Point mutations in a minibinder against a NodB homology domain-containing protein

The starting design is a 65-residue minibinder that lays two helices across a largely helical surface of a NodB homology domain-containing protein from Actinomycetes. All structures and binding effects described here come from computational prediction, not from laboratory measurement.

Target sequence: MTTARRVVLTFDNGPTPGVTEQVLDHLASRSLQAVFFMVGRDLLDPARRRLAESVKAAGHWIGNHTMTHSVLLGTDDSPDLPRREIAAASEVLGDLADERKLFRPWGGGGVLDRRLFHRRSLQFLADHGYTCLLWNSVPRDWEDEKGWPARARADIDAKAHTVVVLHDIPGAALAALPQFLDDLLDAGTEFTREFPEDCLAVDAGMITPVAEAYVQRSE

Starting design: GPSGPVLKQMAKVRKRIKRLIAQLRATVMEMKAAGGATPETEREFQRLKRKLDAALLEYDELAAQ

Folding the sequences together gives this model.
């Protein structure tokens, strides 16, 4: 049986005034909803926080994208790192965060390897009931404003269920987004916020087998 | 769950966390108004961030009781 391709749209590193509003308009005009992973330090800016409130009011989910977007969690063994980068960002997000406690680590350019987690940070996510969503499509919109849709479509064609990482920042996803969405809708794509198991490192506080590939080995 | 006195302590720590976030936000606004961080605003931000991290630790320790 052939089933529709399933796609989870995700946007990292917003909200960005002048960009995120247009992303929201393109999603709303197509009755689509997405997940936005936001950096805690950026939300200390009241203008960005007000825009994040608009993202939530539009029905999108908001997740924690670390406090600083500057540390691969597996490369720093400080005992307080999970608190500095995960808990602090959750406090800044406050009521913007989804009840599901969504989290996405910084991937250093979207790379999935053992630098993503230290055991301590993974256990912290589990102990505090987070759902940690990784990805399986990184079309590099931040460095290829016009070419990223072809890479994303290739990933979607190759998989039953794709989590696409886009960015609502200047010069990234926005310009090609409307045509990308229309092409996927024309192809019968199912847009969802159900997450594929193989992209979940932590599922509502339970560490998954997937996570073990991405944990820094102790030395 | 936590006892009445522990719940009172957690509520006090929660209020302190909210105040620290408001102070961090004010410091970011000063940085933006100045066209970027100055040595003074960077030092203030780091001082407040350390206090926030300590308050988050205190909250976790109380919640574990």
């Amino acid at each position: 049986m052939t089933t529709a391709r399933r796609v989870v749209l995700t946007f990292d590193n917003g909200p960005t005034p002048g960009v995120t509003e247009q992303v929201l308009d393109h999603l709303a005009s197509r009755s689509l909803q997405a997940v936005f992973f936001m950096v805690g330090r950026d939300l200390l800016d009241p203008a960005r926080r007000r825009l994040a409130e608009s993202v939530k009011a539009a029905g999108h989910w908001i997740g924690n994208h670390t406090m600083t977007h500057s540390v691969l969690l597996g490369t720093d063994d400080s005992p307080d790192l999970p608190r500095r980068e995960i808990a602090a960002a959750s406090e800044v997000l406050g009521d913007l965060a989804d009840e599901r406690k969504l989290f996405r680590p910084w991937g250093g350019g979207g790379v999935l390897d053992r630098r993503l987690f230290h055991r301590r940070s993974l256990q912290f996510l589990a102990d505090h009931g987070y759902t940690c969503l990784l990805w399986n499509s990184v079309p590099r919109d931040w460095e290829d404003e016009k070419g990223w849709p072809a890479r994303a479509r290739a990933d979607i064609d190759a998989k039953a269920h794709t989590v696409v990482v886009l960015h609502d920042i200047p010069g990234a996803a926005l310009a090609a987004l409307p045509q990308f969405l229309d092409d996927l809708l024309d192809a019968g794509t199912e847009f969802t916020r159900e997450f594929p198991e193989d992209c979940l490192a932590v599922d509502a506080g339970m560490i998954t087998p997937v996570a073990e590939a991405y944990v820094q080995r102790s030395e | 769950g936590p006892s009445g006195p522990v719940l009172k302590q957690m509520a006090k720590v929660r209020k302190r966390i909210k105040r620290l976030i408001a102070q961090l936000r004010a410091t970011v606004m000063e940085m933006k108004a100045a066209g970027g961080a100055t040595p003074e605003t960077e030092r203030e931000f780091q001082r407040l961030k350390r206090k926030l991290d300590a308050a988050l630790l205190e909250y976790d320790e109380l919640a574990a009781q």

On the binder's first helix, R14, I17 and I21 gather around target E91, while L24, R25, V28, M29 and K32 cover target L44, D45 and P46. On the second helix, F45 rests against target R41 and L44, and K49, D53, L56, L57 and D60 run from target M67 along the helix bearing R83, R84, A87, A88 and E91.

The first trial is K49->L, replacing a lysine that lies against target M67 and hydrogen-bonds to the backbone of R84. The predicted gain is large, and the variant becomes the running best. Leucine contacts both target residues, while binder M31 and L52 now reach target R41 and A88, respectively. Binder D53 comes near target D80, and binder R25 loses its hydrogen bond to target L44 and its proximity to target R49. A likely benefit is the removal of a positive charge beside target R84.

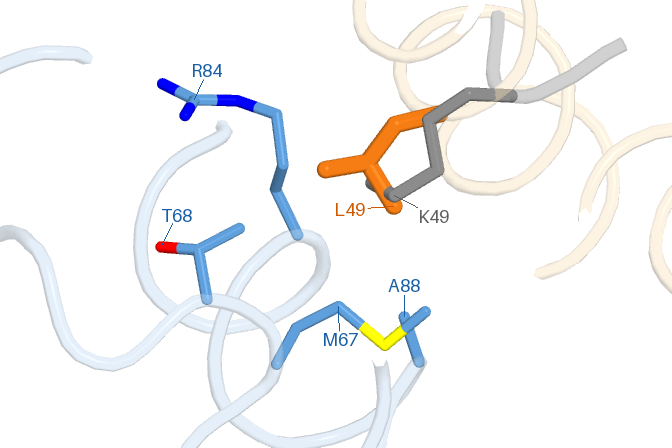
K49->L, with the old side chain in gray, the new one in orange and target M67, T68, R84 and A88 in blue. The close-ups each come from a single predicted structure, whose polar contacts are dashed; the text goes by what most predictions agree on, which may be fewer bonds.

L56->M alters a leucine that sits on target A87, A88 and E91. Predicted binding is essentially unchanged, and leucine stays. Methionine keeps both alanine contacts and trades E91 for R83, suggesting that either nonpolar side chain can cover this patch.

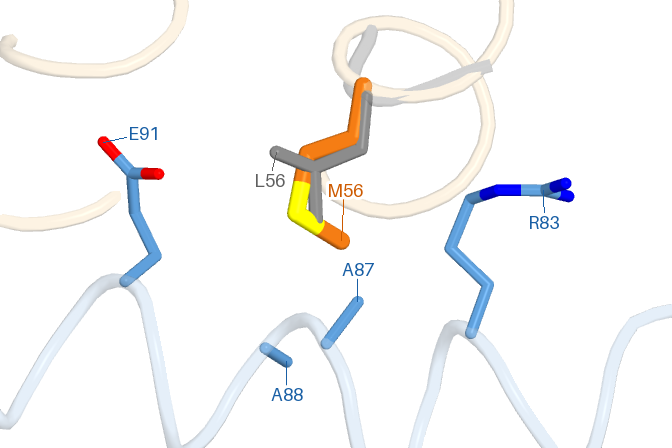
L56->M with target R83, A87, A88 and E91.

L56->R replaces the same leucine over target A87, A88 and E91. The variant is far inferior by the score and is dropped. Arginine forms a salt bridge with E91, but the alanine contacts disappear and binder L57 leaves target R83. The new ion pair apparently cannot make up for the lost nonpolar packing.

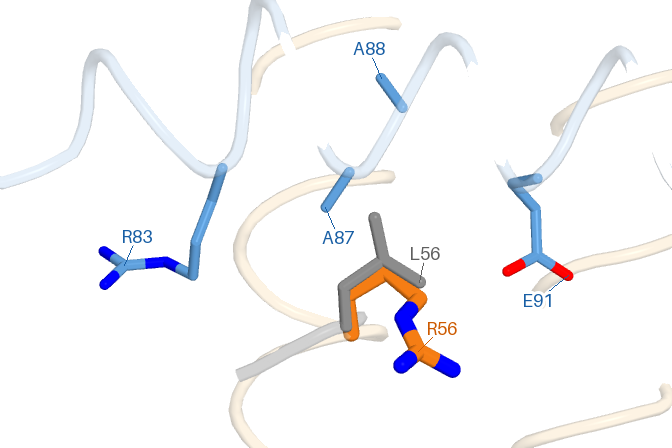
L56->R with target R83, A87, A88 and E91.

E42->R reverses the charge of a second-helix glutamate that pairs with target R41 in the running best. The predicted effect is negative, so glutamate is retained. The arginine finds no stable partner, and binder M31 also loses contact with R41. This target arginine probably favors an acidic neighbor.

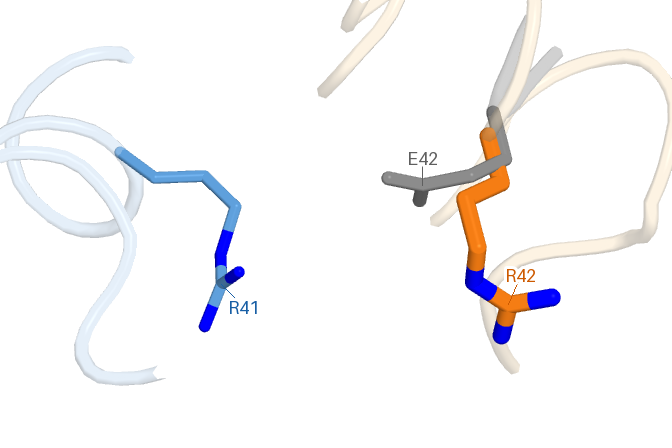
E42->R with target R41.

On the first helix, R25->D replaces an arginine lying against target L44. A large predicted loss follows, and the mutation is set aside. The binder can no longer be placed reliably, so there are no contacts to explain the result. Possibly a short acidic side chain covers L44 poorly and is repelled by target D45.

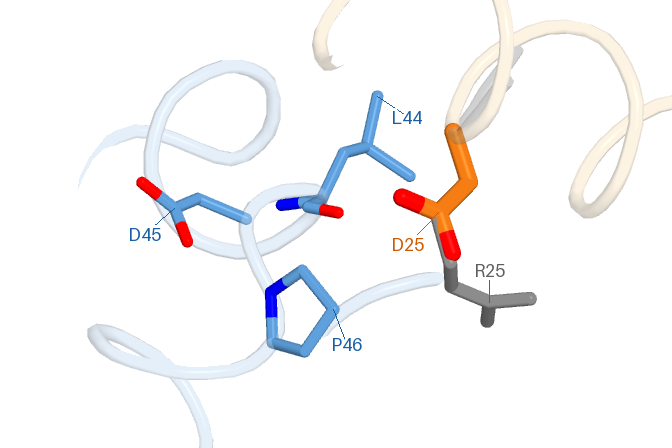
R25->D with target L44, D45 and P46.

L57->Q puts a polar side chain where leucine leans on target R83. The predicted effect is neutral, leaving the running best as it is. Glutamine keeps the contact, which seems not to require a hydrophobic residue.

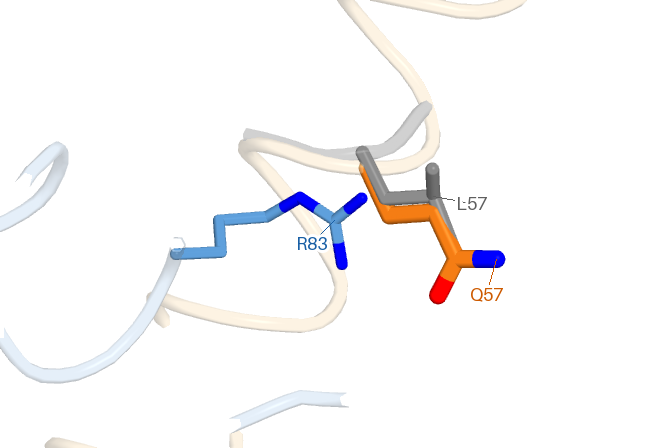
L57->Q with target R83.

F45->I removes the aromatic ring that spans target R41 and L44. Predicted binding is reduced, and phenylalanine stays. Isoleucine reaches only R41, and binder M31 and L49 lose their respective contacts with target R41 and M67. Binder R25 gains a hydrogen bond to the backbone of target V92 but approaches the like-charged target R49. The smaller, branched side chain probably cannot bridge the patch as the ring does.

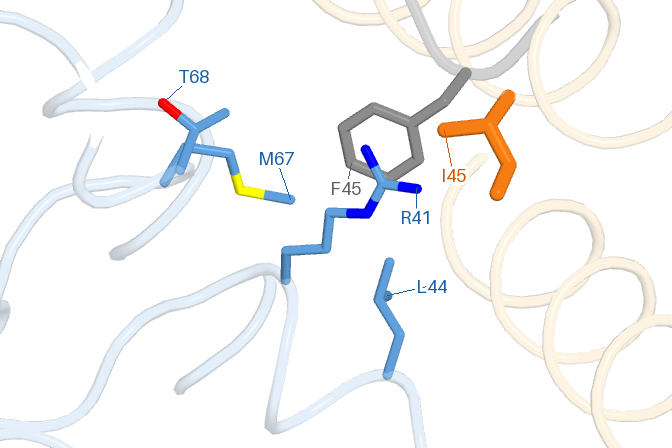
F45->I with target R41, L44, M67 and T68.

L57->E places an acid at the leucine that touches target R83. By the score the two designs are about level, and the mutation is not kept. Glutamate lies against R83 without forming a salt bridge, which may be why the complementary charge adds nothing evident.

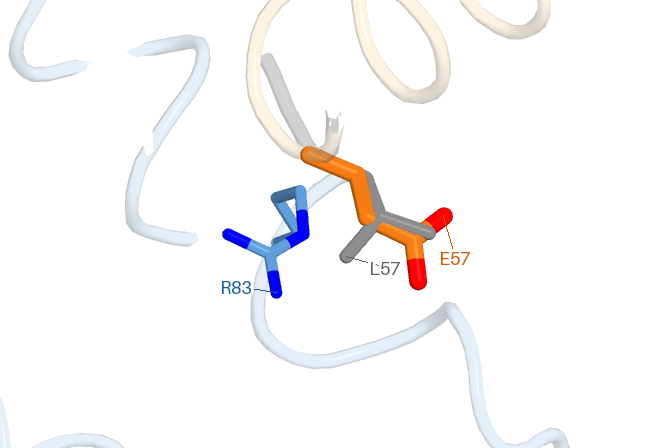
L57->E with target R83.

D53->A shortens an aspartate that contacts target D80 and R83, forming a salt bridge with the arginine while sitting close to the other acid. Predicted binding is improved, and K49->L/D53->A becomes the running best. Alanine fits against target R83 and R84, binder D60 gains a hydrogen bond to target H128, and binder L24 parts from target L44. Relief of the repulsion from D80 plausibly outweighs the lost salt bridge.

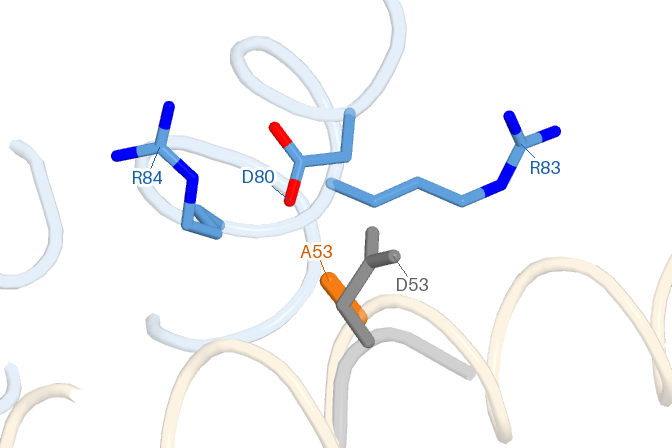
D53->A with target D80, R83 and R84.

R25->W exchanges the arginine on target L44 for a large aromatic residue. There is no clear predicted gain or loss, so arginine remains. Tryptophan contacts target L44 and P46 and hydrogen-bonds to the L44 backbone, while binder M29 loses target D45. Positive charge thus seems dispensable here, and the earlier loss with aspartate more likely reflects its negative charge or short reach.

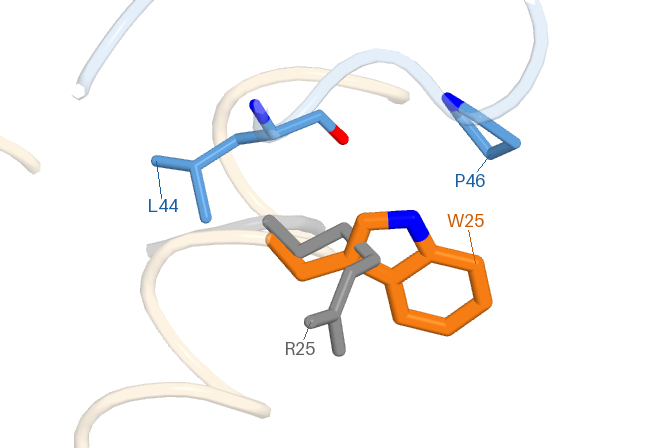
R25->W with target L44 and P46.

L52->I changes the branching of a leucine that meets target A88. The variant is comparable by the score and is not adopted. Isoleucine only grazes A88, and target L44 loses binder F45 while regaining binder L24. These small shifts may offset one another.

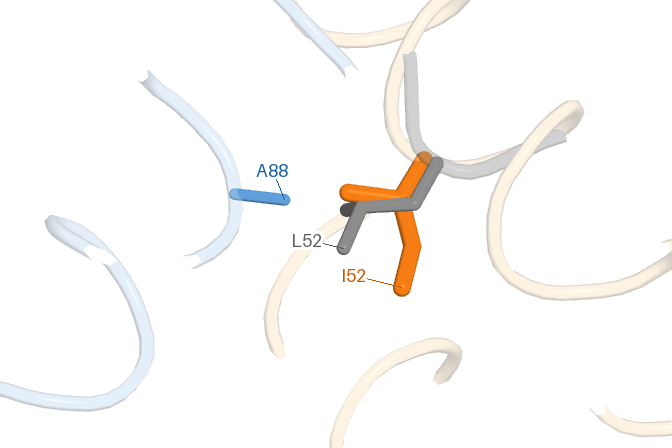
L52->I with target A88.

V28->I enlarges a first-helix valine resting on target L44. Predicted binding holds steady, and valine is kept. Isoleucine reaches target R41 as well as L44, and binder L24 returns to L44, but binder M29 loses target D45. The site appears to have room for the extra carbon without rewarding it.

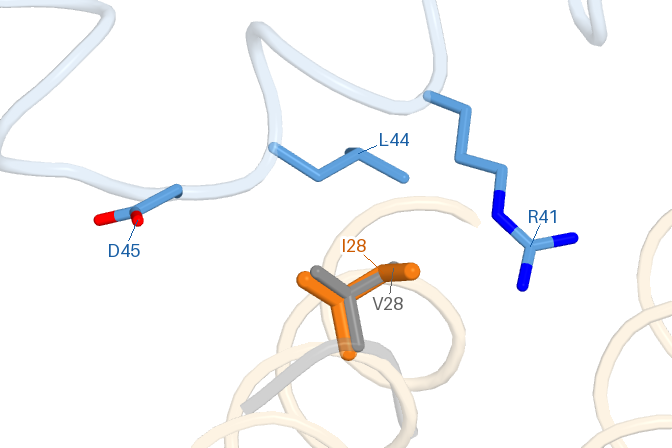
V28->I with target R41, L44 and D45.

L49->A trims the leucine introduced earlier, which touches target M67 and R84. The predicted effect is negligible, and the running best keeps leucine. Alanine retains only R84, and binder F45 slips off target L44. This tolerance, seen with D53->A already present, suggests that the first trial's gain owes more to removing lysine than to adding leucine's bulk.

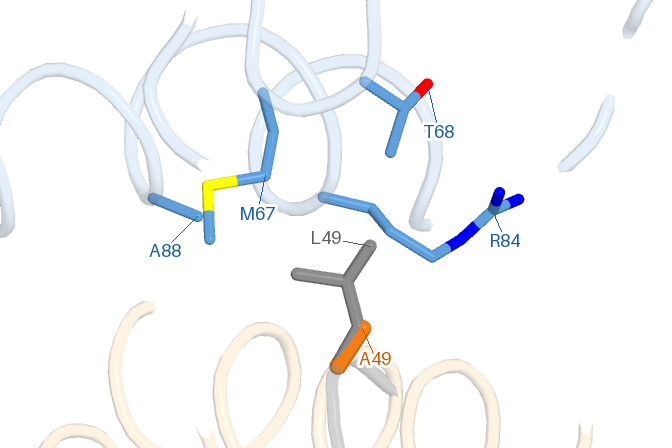
L49->A with target M67, T68, R84 and A88.

Q46->T alters a second-helix glutamine that just brushes target T68. The score does not separate the variant from the running best, so glutamine stays. Threonine makes no persistent target contact, consistent with a peripheral position.

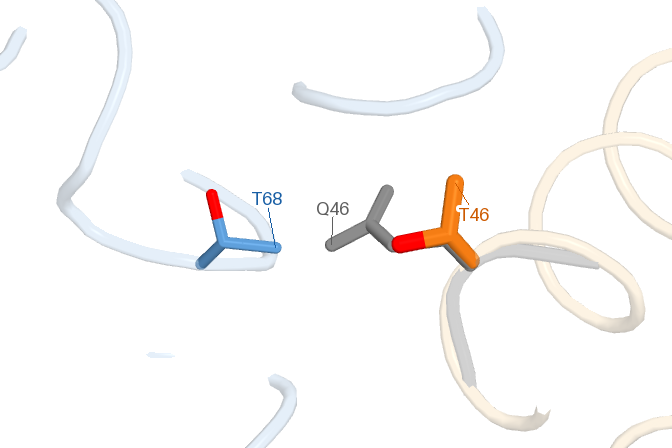
Q46->T with target T68.

R50->W replaces an arginine that forms a salt bridge with target D80 and lies against the like-charged target R84. Predicted binding is about the same, and the mutation is not carried forward. Tryptophan rests on both residues, and binder L24 regains target L44. Losing an attraction and a repulsion together may leave little net change.

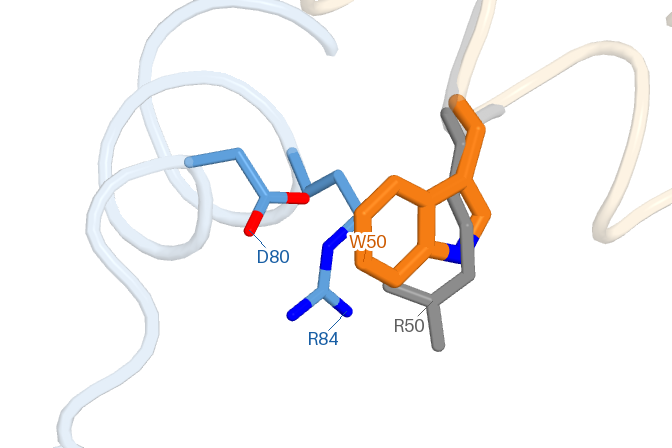
R50->W with target D80 and R84.

The best design overall is K49->L/D53->A, which is far superior to the start by the score and has a confidently predicted interface.

Final design: GPSGPVLKQMAKVRKRIKRLIAQLRATVMEMKAAGGATPETEREFQRLLRKLAAALLEYDELAAQ

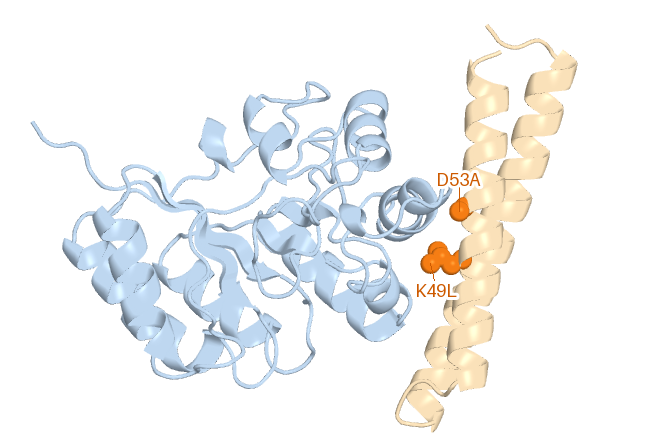
The final complex, with the target in pale blue, the binder in pale orange and the side chains of K49->L/D53->A as orange spheres.

The predictions favor a binder that covers two patches with nonpolar side chains: leucine or methionine at position 56 over target A87 and A88, and phenylalanine at 45 across target R41 and L44. Beside them, they favor glutamate at 42 to pair with target R41, and a large residue, arginine or tryptophan, at 25 against target L44. Near target D80, R83 and R84, uncharged side chains are preferred at two positions, with leucine or alanine at 49 and alanine at 53. Binder R14, K32 and D60 add modelled salt bridges to target E91, D45 and R83, respectively, although no trial tests their importance. Positions 28, 46, 50, 52 and 57 tolerate the substitutions tried without a predicted gain. The predictions argue against arginine at 56 or 42, aspartate at 25 or 53, lysine at 49 and isoleucine at 45, even where such a residue offers a salt bridge or hydrogen bond.